The target was the DUF4242 domain-containing protein from Alsobacter soli.

Target sequence: MRHYIIERNIPRVGSLDRDQLRAAAAKSNECLREIGFDIQWVESFVTADKLFCHYLADSPETIRRHAEMSGFPATVITEVKKRIDPTTASPAM

Starting minibinder sequence: SSSLEKRVDEALDEMAKKYKGKFDKKAAMDLFKEVKKSDDEDEEKNVLKRLKKLLKKLDGISKDEISALFFYFNVMFAVSQEEKKKAKKLSS

Folding the sequences together gives this model.
Amino acid sequence: MRHYIIERNIPRVGSLDRDQLRAAAAKSNECLREIGFDIQWVESFVTADKLFCHYLADSPETIRRHAEMSGFPATVITEVKKRIDPTTASPAM
Amino acid sequence: SSSLEKRVDEALDEMAKKYKGKFDKKAAMDLFKEVKKSDDEDEEKNVLKRLKKLLKKLDGISKDEISALFFYFNVMFAVSQEEKKKAKKLSS
């Protein structure tokens, strides 16, 4: 499976409270279970007007199917090729 | 709940400005109130279908604009179902 970052443009999504975000997560989880093992949700970051969601999926088409099923926007789907963190600065020299 | 209606009302106001009288904000808000009262997923799907028809009358509306409103409608339905379950437990 490949890693993807999904951008979801949702005006004022950052103003949702915990119960509203829980309801959104529950809906997403229902749709993930219906699709099965070809897709997994890792985490999402909620900003003022956009979500950045980290997913594992077989293809962008599986991500679009989840978006259609859930009614959540999938504005941009970007494949993650590599991860870096502060330890990446450690030289191999 | 009431904060969610406020967020949707604000989003619909922005659409009314963008589409300058072609967008029927009152019809969209009425549909939002219907989804809040919906008893099951079939009723929710019927409301979302009518919302999509309303939005597709707008020239240049994007899938993202439709999906953003669908997100809020789905959240309202889910919150409403949780509140109904809570009220049922208290009454039984």

All structures and binding outcomes here were predicted from computer models, not measured.

## Trial 1: D64T and E82D

Relative to the starting binder, D64T with E82D weakened the predicted association. On binder helix 4, D64 had rested against target T75, whereas threonine touched target N9. The shorter acid at 82 kept the salt bridge to target R22. Losing the T75 contact may have mattered, but neither edit was tested alone.

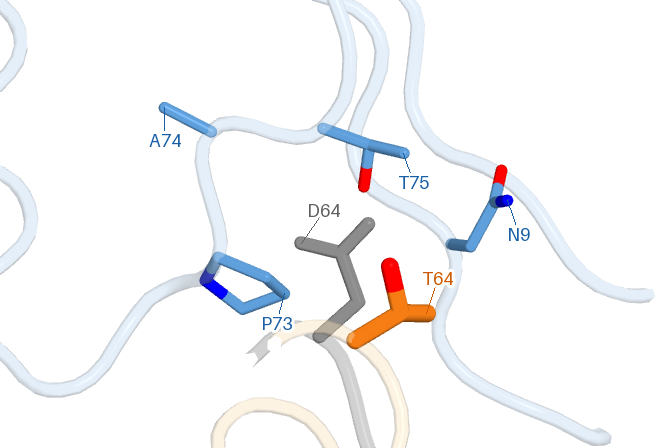
D64T near target N9 and T75, with the old side chain in gray, the new in orange and target residues in blue. Here and below, any dashes link polar atoms that lie close in one sampled model; a bond that most other predictions lack is treated as absent in the text.

## Trial 2: Y72L

The prediction for Y72L was a setback. This helix 4 tyrosine had packed against target I10 and hydrogen-bonded to the backbone of target P11 and V13. Leucine has neither the ring nor the hydroxyl, a likely reason, though the variant could not be placed reliably.

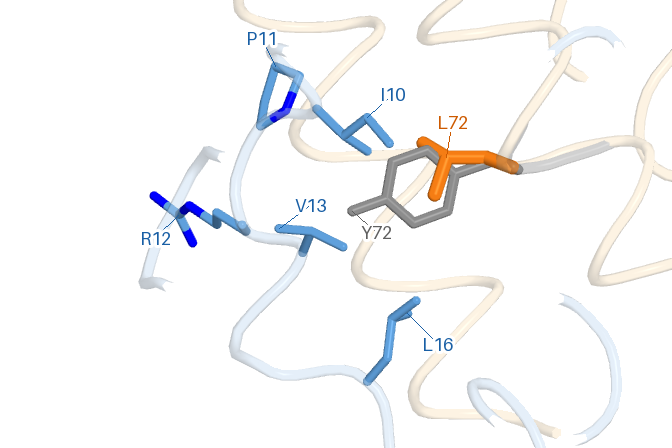
Y72L beside target I10, P11 and V13.

## Trial 3: L4H, V75H and V79L

Next came L4H, V75H and V79L, which sharply lowered predicted affinity. Binder L4 on helix 1 and V75 and V79 on helix 4 had all touched target Q20, with V75 also meeting target A24. The variant's pose was uncertain. A larger, polar histidine may have fitted poorly at 75, but the blame could not be assigned.

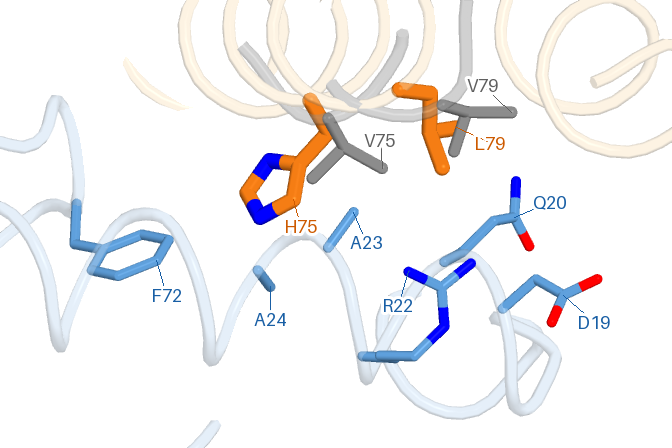
V75H and V79L near target Q20, A23 and A24.

## Trial 4: N74D

Relative to the running best, N74D weakened the modelled association. The helix 4 asparagine had hydrogen-bonded to the backbone of target S70, while aspartate only grazed target K27 and S70. Asparagine's amide can donate a hydrogen bond and a charged aspartate cannot, which probably explained the loss.

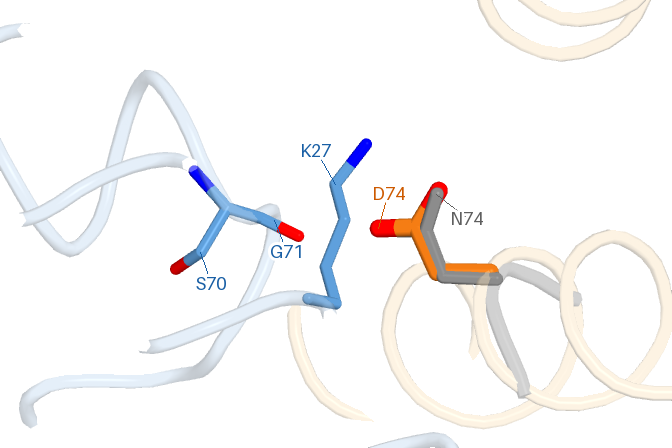
N74D beside target K27 and S70.

## Trial 5: A78V

A78V was a predicted improvement and became the running best. Like alanine, valine sat against A23 on a target helix, and binder N74 gained packing against target K27. The extra methyl groups plausibly made a snugger fit between the helices.

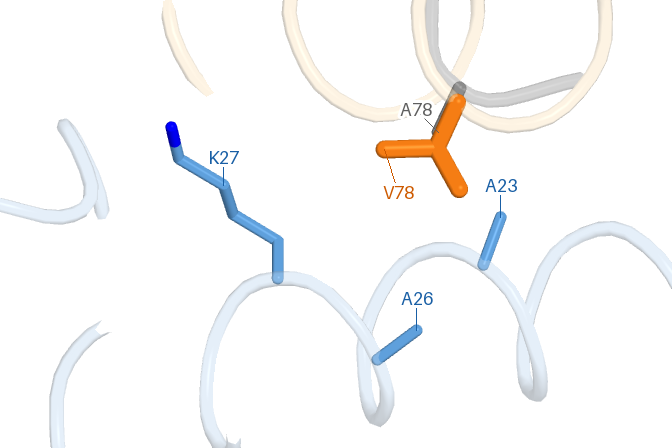
A78V facing target A23, A26 and K27.

## Trial 6: R7Q and A11V

With R7Q and A11V on helix 1, predicted affinity rose, and both edits were carried forward. R7 had lain against target R12 and S15, hydrogen-bonding to the latter, whereas glutamine only brushed them. A11 had lacked a steady contact, but valine reached target P11 and R12. Added nonpolar packing, less repulsion between arginines, or both could have helped.

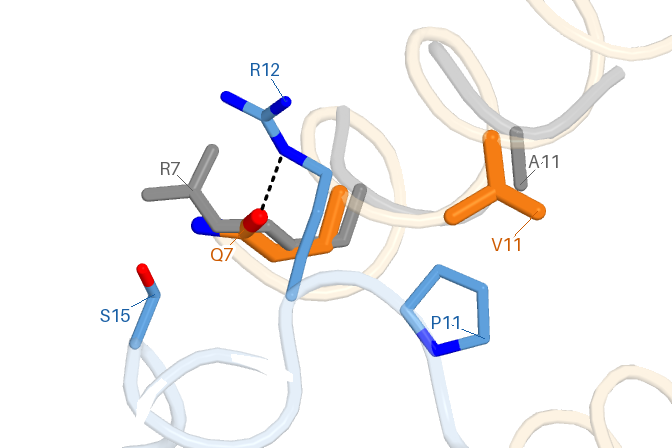
R7Q and A11V near target P11, R12 and S15.

## Trial 7: E41K and S67M

Relative to the running best, E41K with S67M left the predicted association about the same, and neither was kept. On helix 3, lysine turned a like-charge pairing with target E30 into a salt bridge. On helix 4, methionine extended serine's contact with target P73 to G71 and F72. These favorable-looking contacts did not explain the flat result.

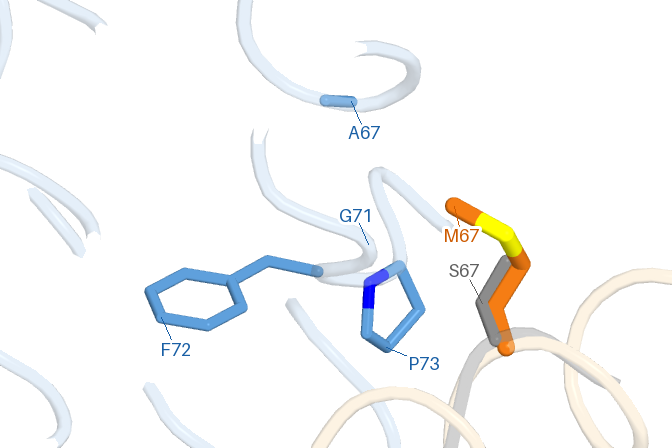
S67M beside target G71, F72 and P73.

## Trial 8: E41Q

E41Q was computed to be a neutral change and was not retained. Glutamine replaced the negative charge near target E30 with a hydrogen bond to it, suggesting that the original repulsion had cost little.

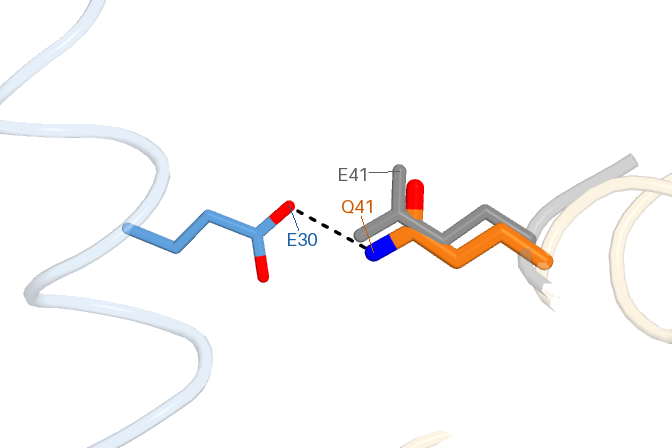
E41Q opposite target E30.

## Trial 9: E41F, D64E and N74F

Together, E41F, D64E and N74F greatly lowered predicted affinity. Binder F41 found no steady partner, while E64 kept its packing and hydrogen bond with target T75 and added target N9. Binder F74 leaned on target K27 and S70 but lost the backbone hydrogen bond. That loss echoed N74D, making it a plausible contributor.

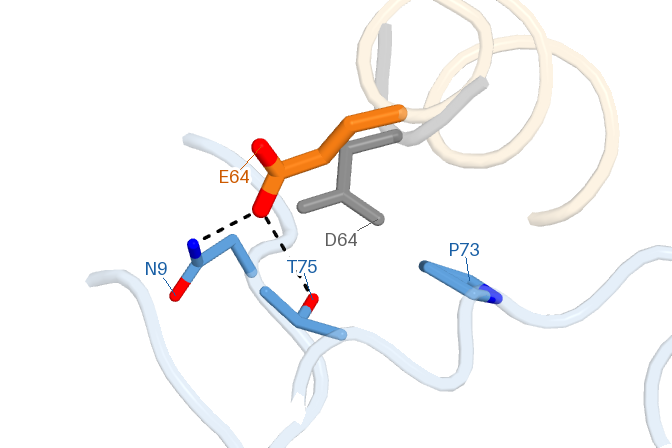
D64E near target N9, P73 and T75.

## Trial 10: V11L, F71I and V78S

Against the running best, V11L, F71I and V78S greatly weakened the predicted association. F71 on helix 4 had nestled among target I10, V13, L16, A24 and F72, but isoleucine reached only target G71 and F72. Leucine at 11 lost target R12, and serine at 78 scarcely met target A23. Withdrawing the ring from its hydrophobic pocket was a likely cost, though not an isolated one.

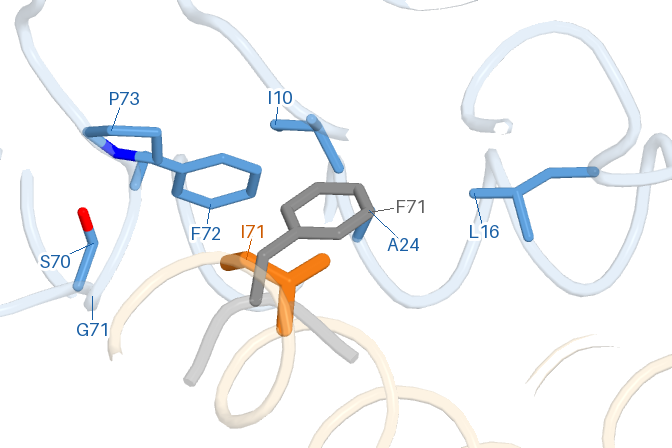
F71I among target I10, L16, A24, G71 and F72.

## Trial 11: L4Y

The prediction for L4Y was neutral, so leucine stayed. Tyrosine kept the contact with target Q20 and added target L16, but binder S3 lost its hydrogen bond to Q20. The gain and loss may have cancelled.

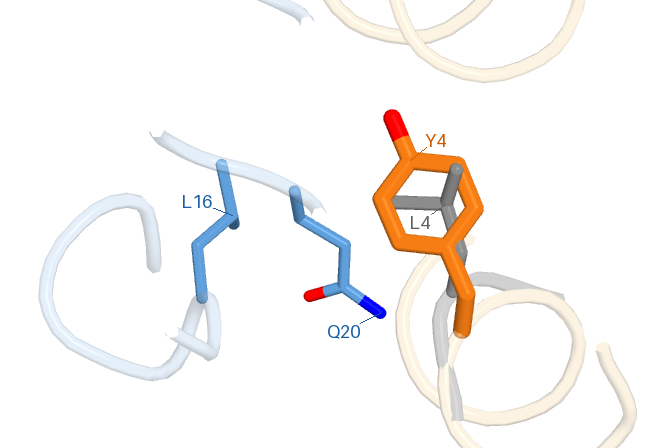
L4Y beside target L16 and Q20.

## Trial 12: V11F, S67I and V78Y

Next were V11F, S67I and V78Y, and modelled affinity fell steeply. Binder F11 touched target P11 but lost R12, I67 stayed against target P73, and Y78 spread from target A23 to A26. Elsewhere, packing against target R12, G71 and T75 was lost, despite new contacts with target N9 and K27. The combined bulk may have shifted the binder.

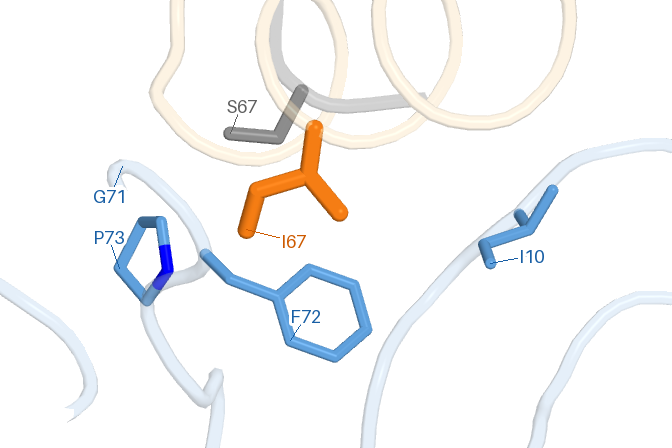
S67I near target G71, F72 and P73.

## Trial 13: V11I

Relative to the running best, V11I did not appreciably alter the predicted association, and valine stayed. Isoleucine held on to target P11 but not R12, suggesting that this R12 contact was dispensable.

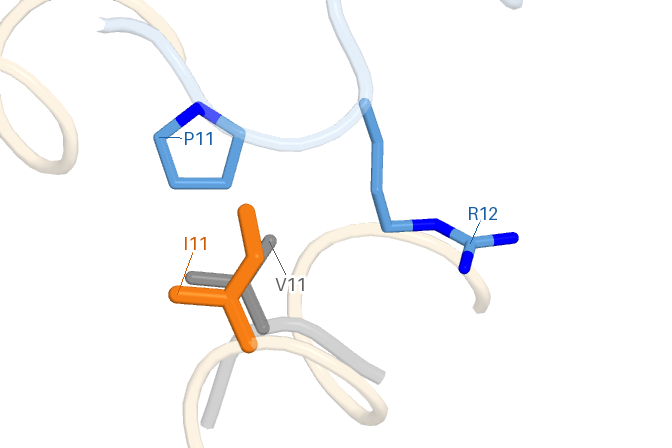
V11I beside target P11 and R12.

## Trial 14: V75L

V75L was a computed setback. Leucine kept valine's contacts with target Q20 and A24 and added L16 and A23, but binder F70 came away from target G71. The longer side chain may have wedged open an already close fit.

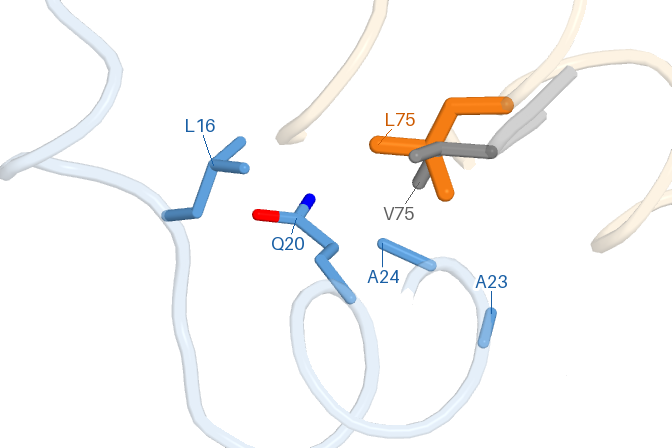
V75L among target L16, Q20, A23 and A24.

## Trial 15: E14D, L54I and V79L

With E14D, L54I and V79L, predicted affinity rose, and all three joined the running best. On helix 1, E14 had by then no steady contact, whereas aspartate formed a salt bridge with target R12. V79 had only skimmed target D19 and A23, while leucine settled against A23. Position 54 on helix 3 had no lasting target contact either way, and binder Q7 gained contacts with target S15 and L16. Charge pairing and closer packing could both have contributed.

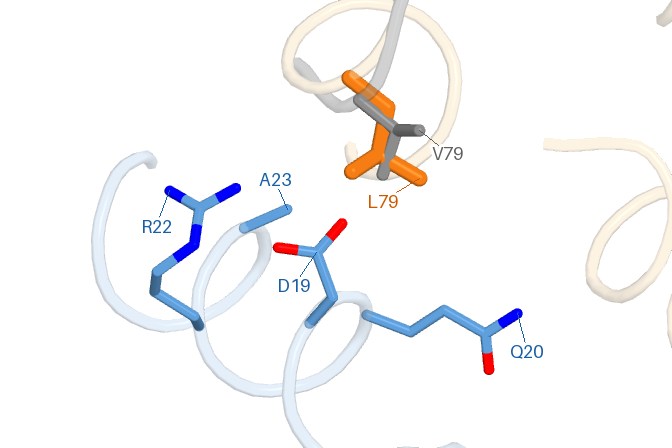
V79L near target D19, Q20, R22 and A23.

## Trial 16: K63H, D64E and E82Q

Relative to the new running best, K63H, D64E and E82Q weakened the predicted association. Neither residue at binder position 63 engaged the target steadily. Glutamate at 64 moved the packing and hydrogen bonding from target T75 to N9, and uncharged glutamine at 82 gave up the salt bridge to target R22. Either change might have hurt.

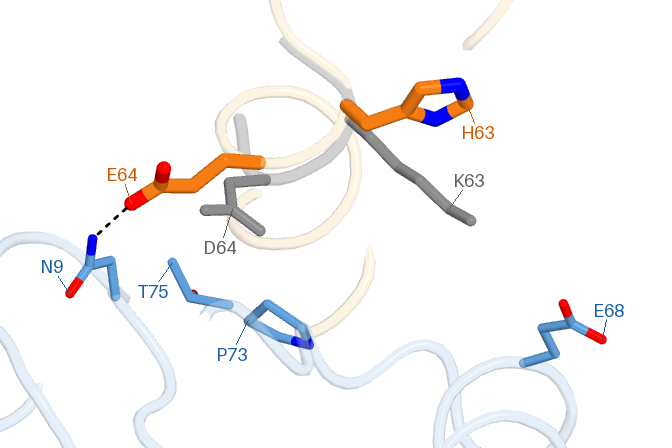
D64E and K63H near target N9, E68 and T75.

## Trial 17: E41K

On its own, E41K was predicted to be neutral and was not kept. Lysine again replaced the like-charge pairing with a salt bridge to target E30. Water may have screened these charges enough to make their sign unimportant.

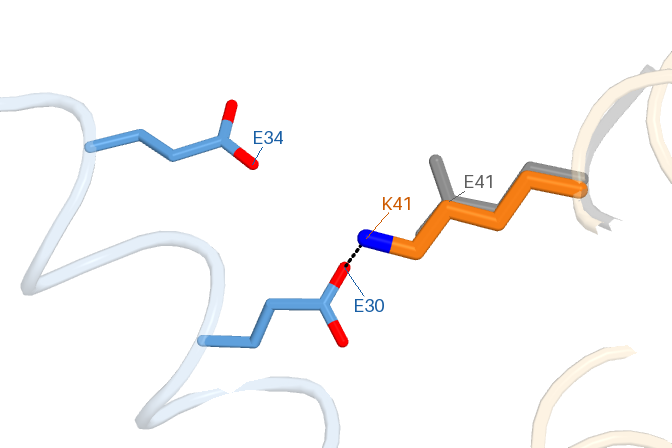
E41K opposite target E30 and E34.

## Trial 18: V78W

With V78W, expected affinity dropped below that of the running best. Tryptophan kept the contact with target A23 and added K27, while binder E41 no longer sat near target E30. The contacts alone did not explain the drop, though the ring may have been too bulky between the helices.

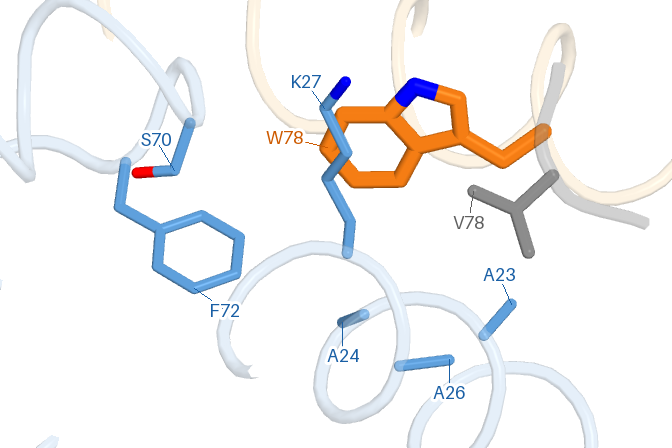
V78W facing target A23, A26 and K27.

## Trial 19: Q7M, D14L and F71G

Relative to the running best, Q7M, D14L and F71G greatly weakened the predicted association, and no dependable pose emerged. The edits removed the amide that had hydrogen-bonded to target S15 and Q20, the acid paired with target R12, and the ring in the hydrophobic pocket. Glycine also tends to destabilize helices, so several causes were possible.

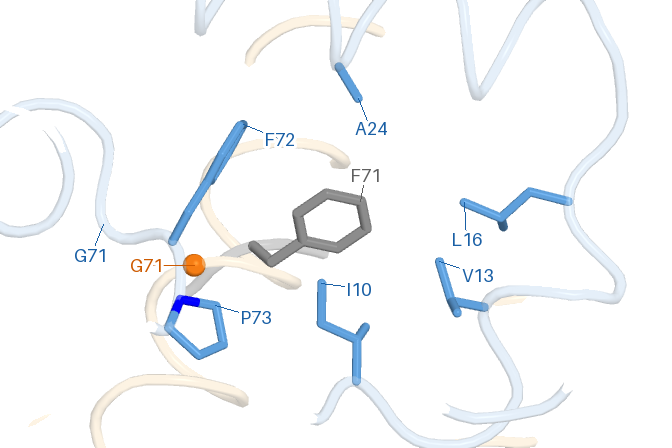
F71G, with the variant laid onto the earlier design's pose, among target I10, V13, L16, A24 and F72.

## The design and its lessons

The best design came from trial 15 and carried R7Q, A11V, E14D, L54I, A78V and V79L. It was predicted to bind far better than the start, with a confidently modelled interface.

Final sequence: SSSLEKQVDEVLDDMAKKYKGKFDKKAAMDLFKEVKKSDDEDEEKNVLKRLKKILKKLDGISKDEISALFFYFNVMFVLSQEEKKKAKKLSS

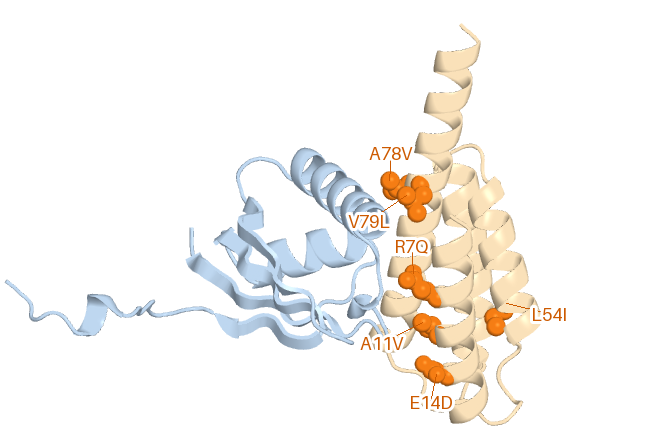
The whole final complex, with the target in pale blue, the binder in pale orange and side chains that differ from the start as orange spheres.

The predictions favored an interface built on binder helix 4: aromatic F71 in the target's hydrophobic pocket, flanked by Y72 and N74 hydrogen-bonding to the target backbone. Against the target helix bearing Q20, A23 and A24, they favored modest aliphatic side chains, with valine at 75 and 78. Leucine at 79, aspartate at 64 beside target T75 and glutamate at 82 beside target R22 were supported only by combined edits.

On helix 1, also judged largely from combined edits, the predictions favored neutral glutamine at 7, valine or isoleucine at 11 against target P11, and acids around target R12. Position 41 accepted glutamate, glutamine or lysine about equally.

The predictions argued against replacing the rings at 71 and 72, losing the hydrogen bond donor at 74, or going bulkier than valine at 75 and 78, where touching more of the target came with weaker modelled binding.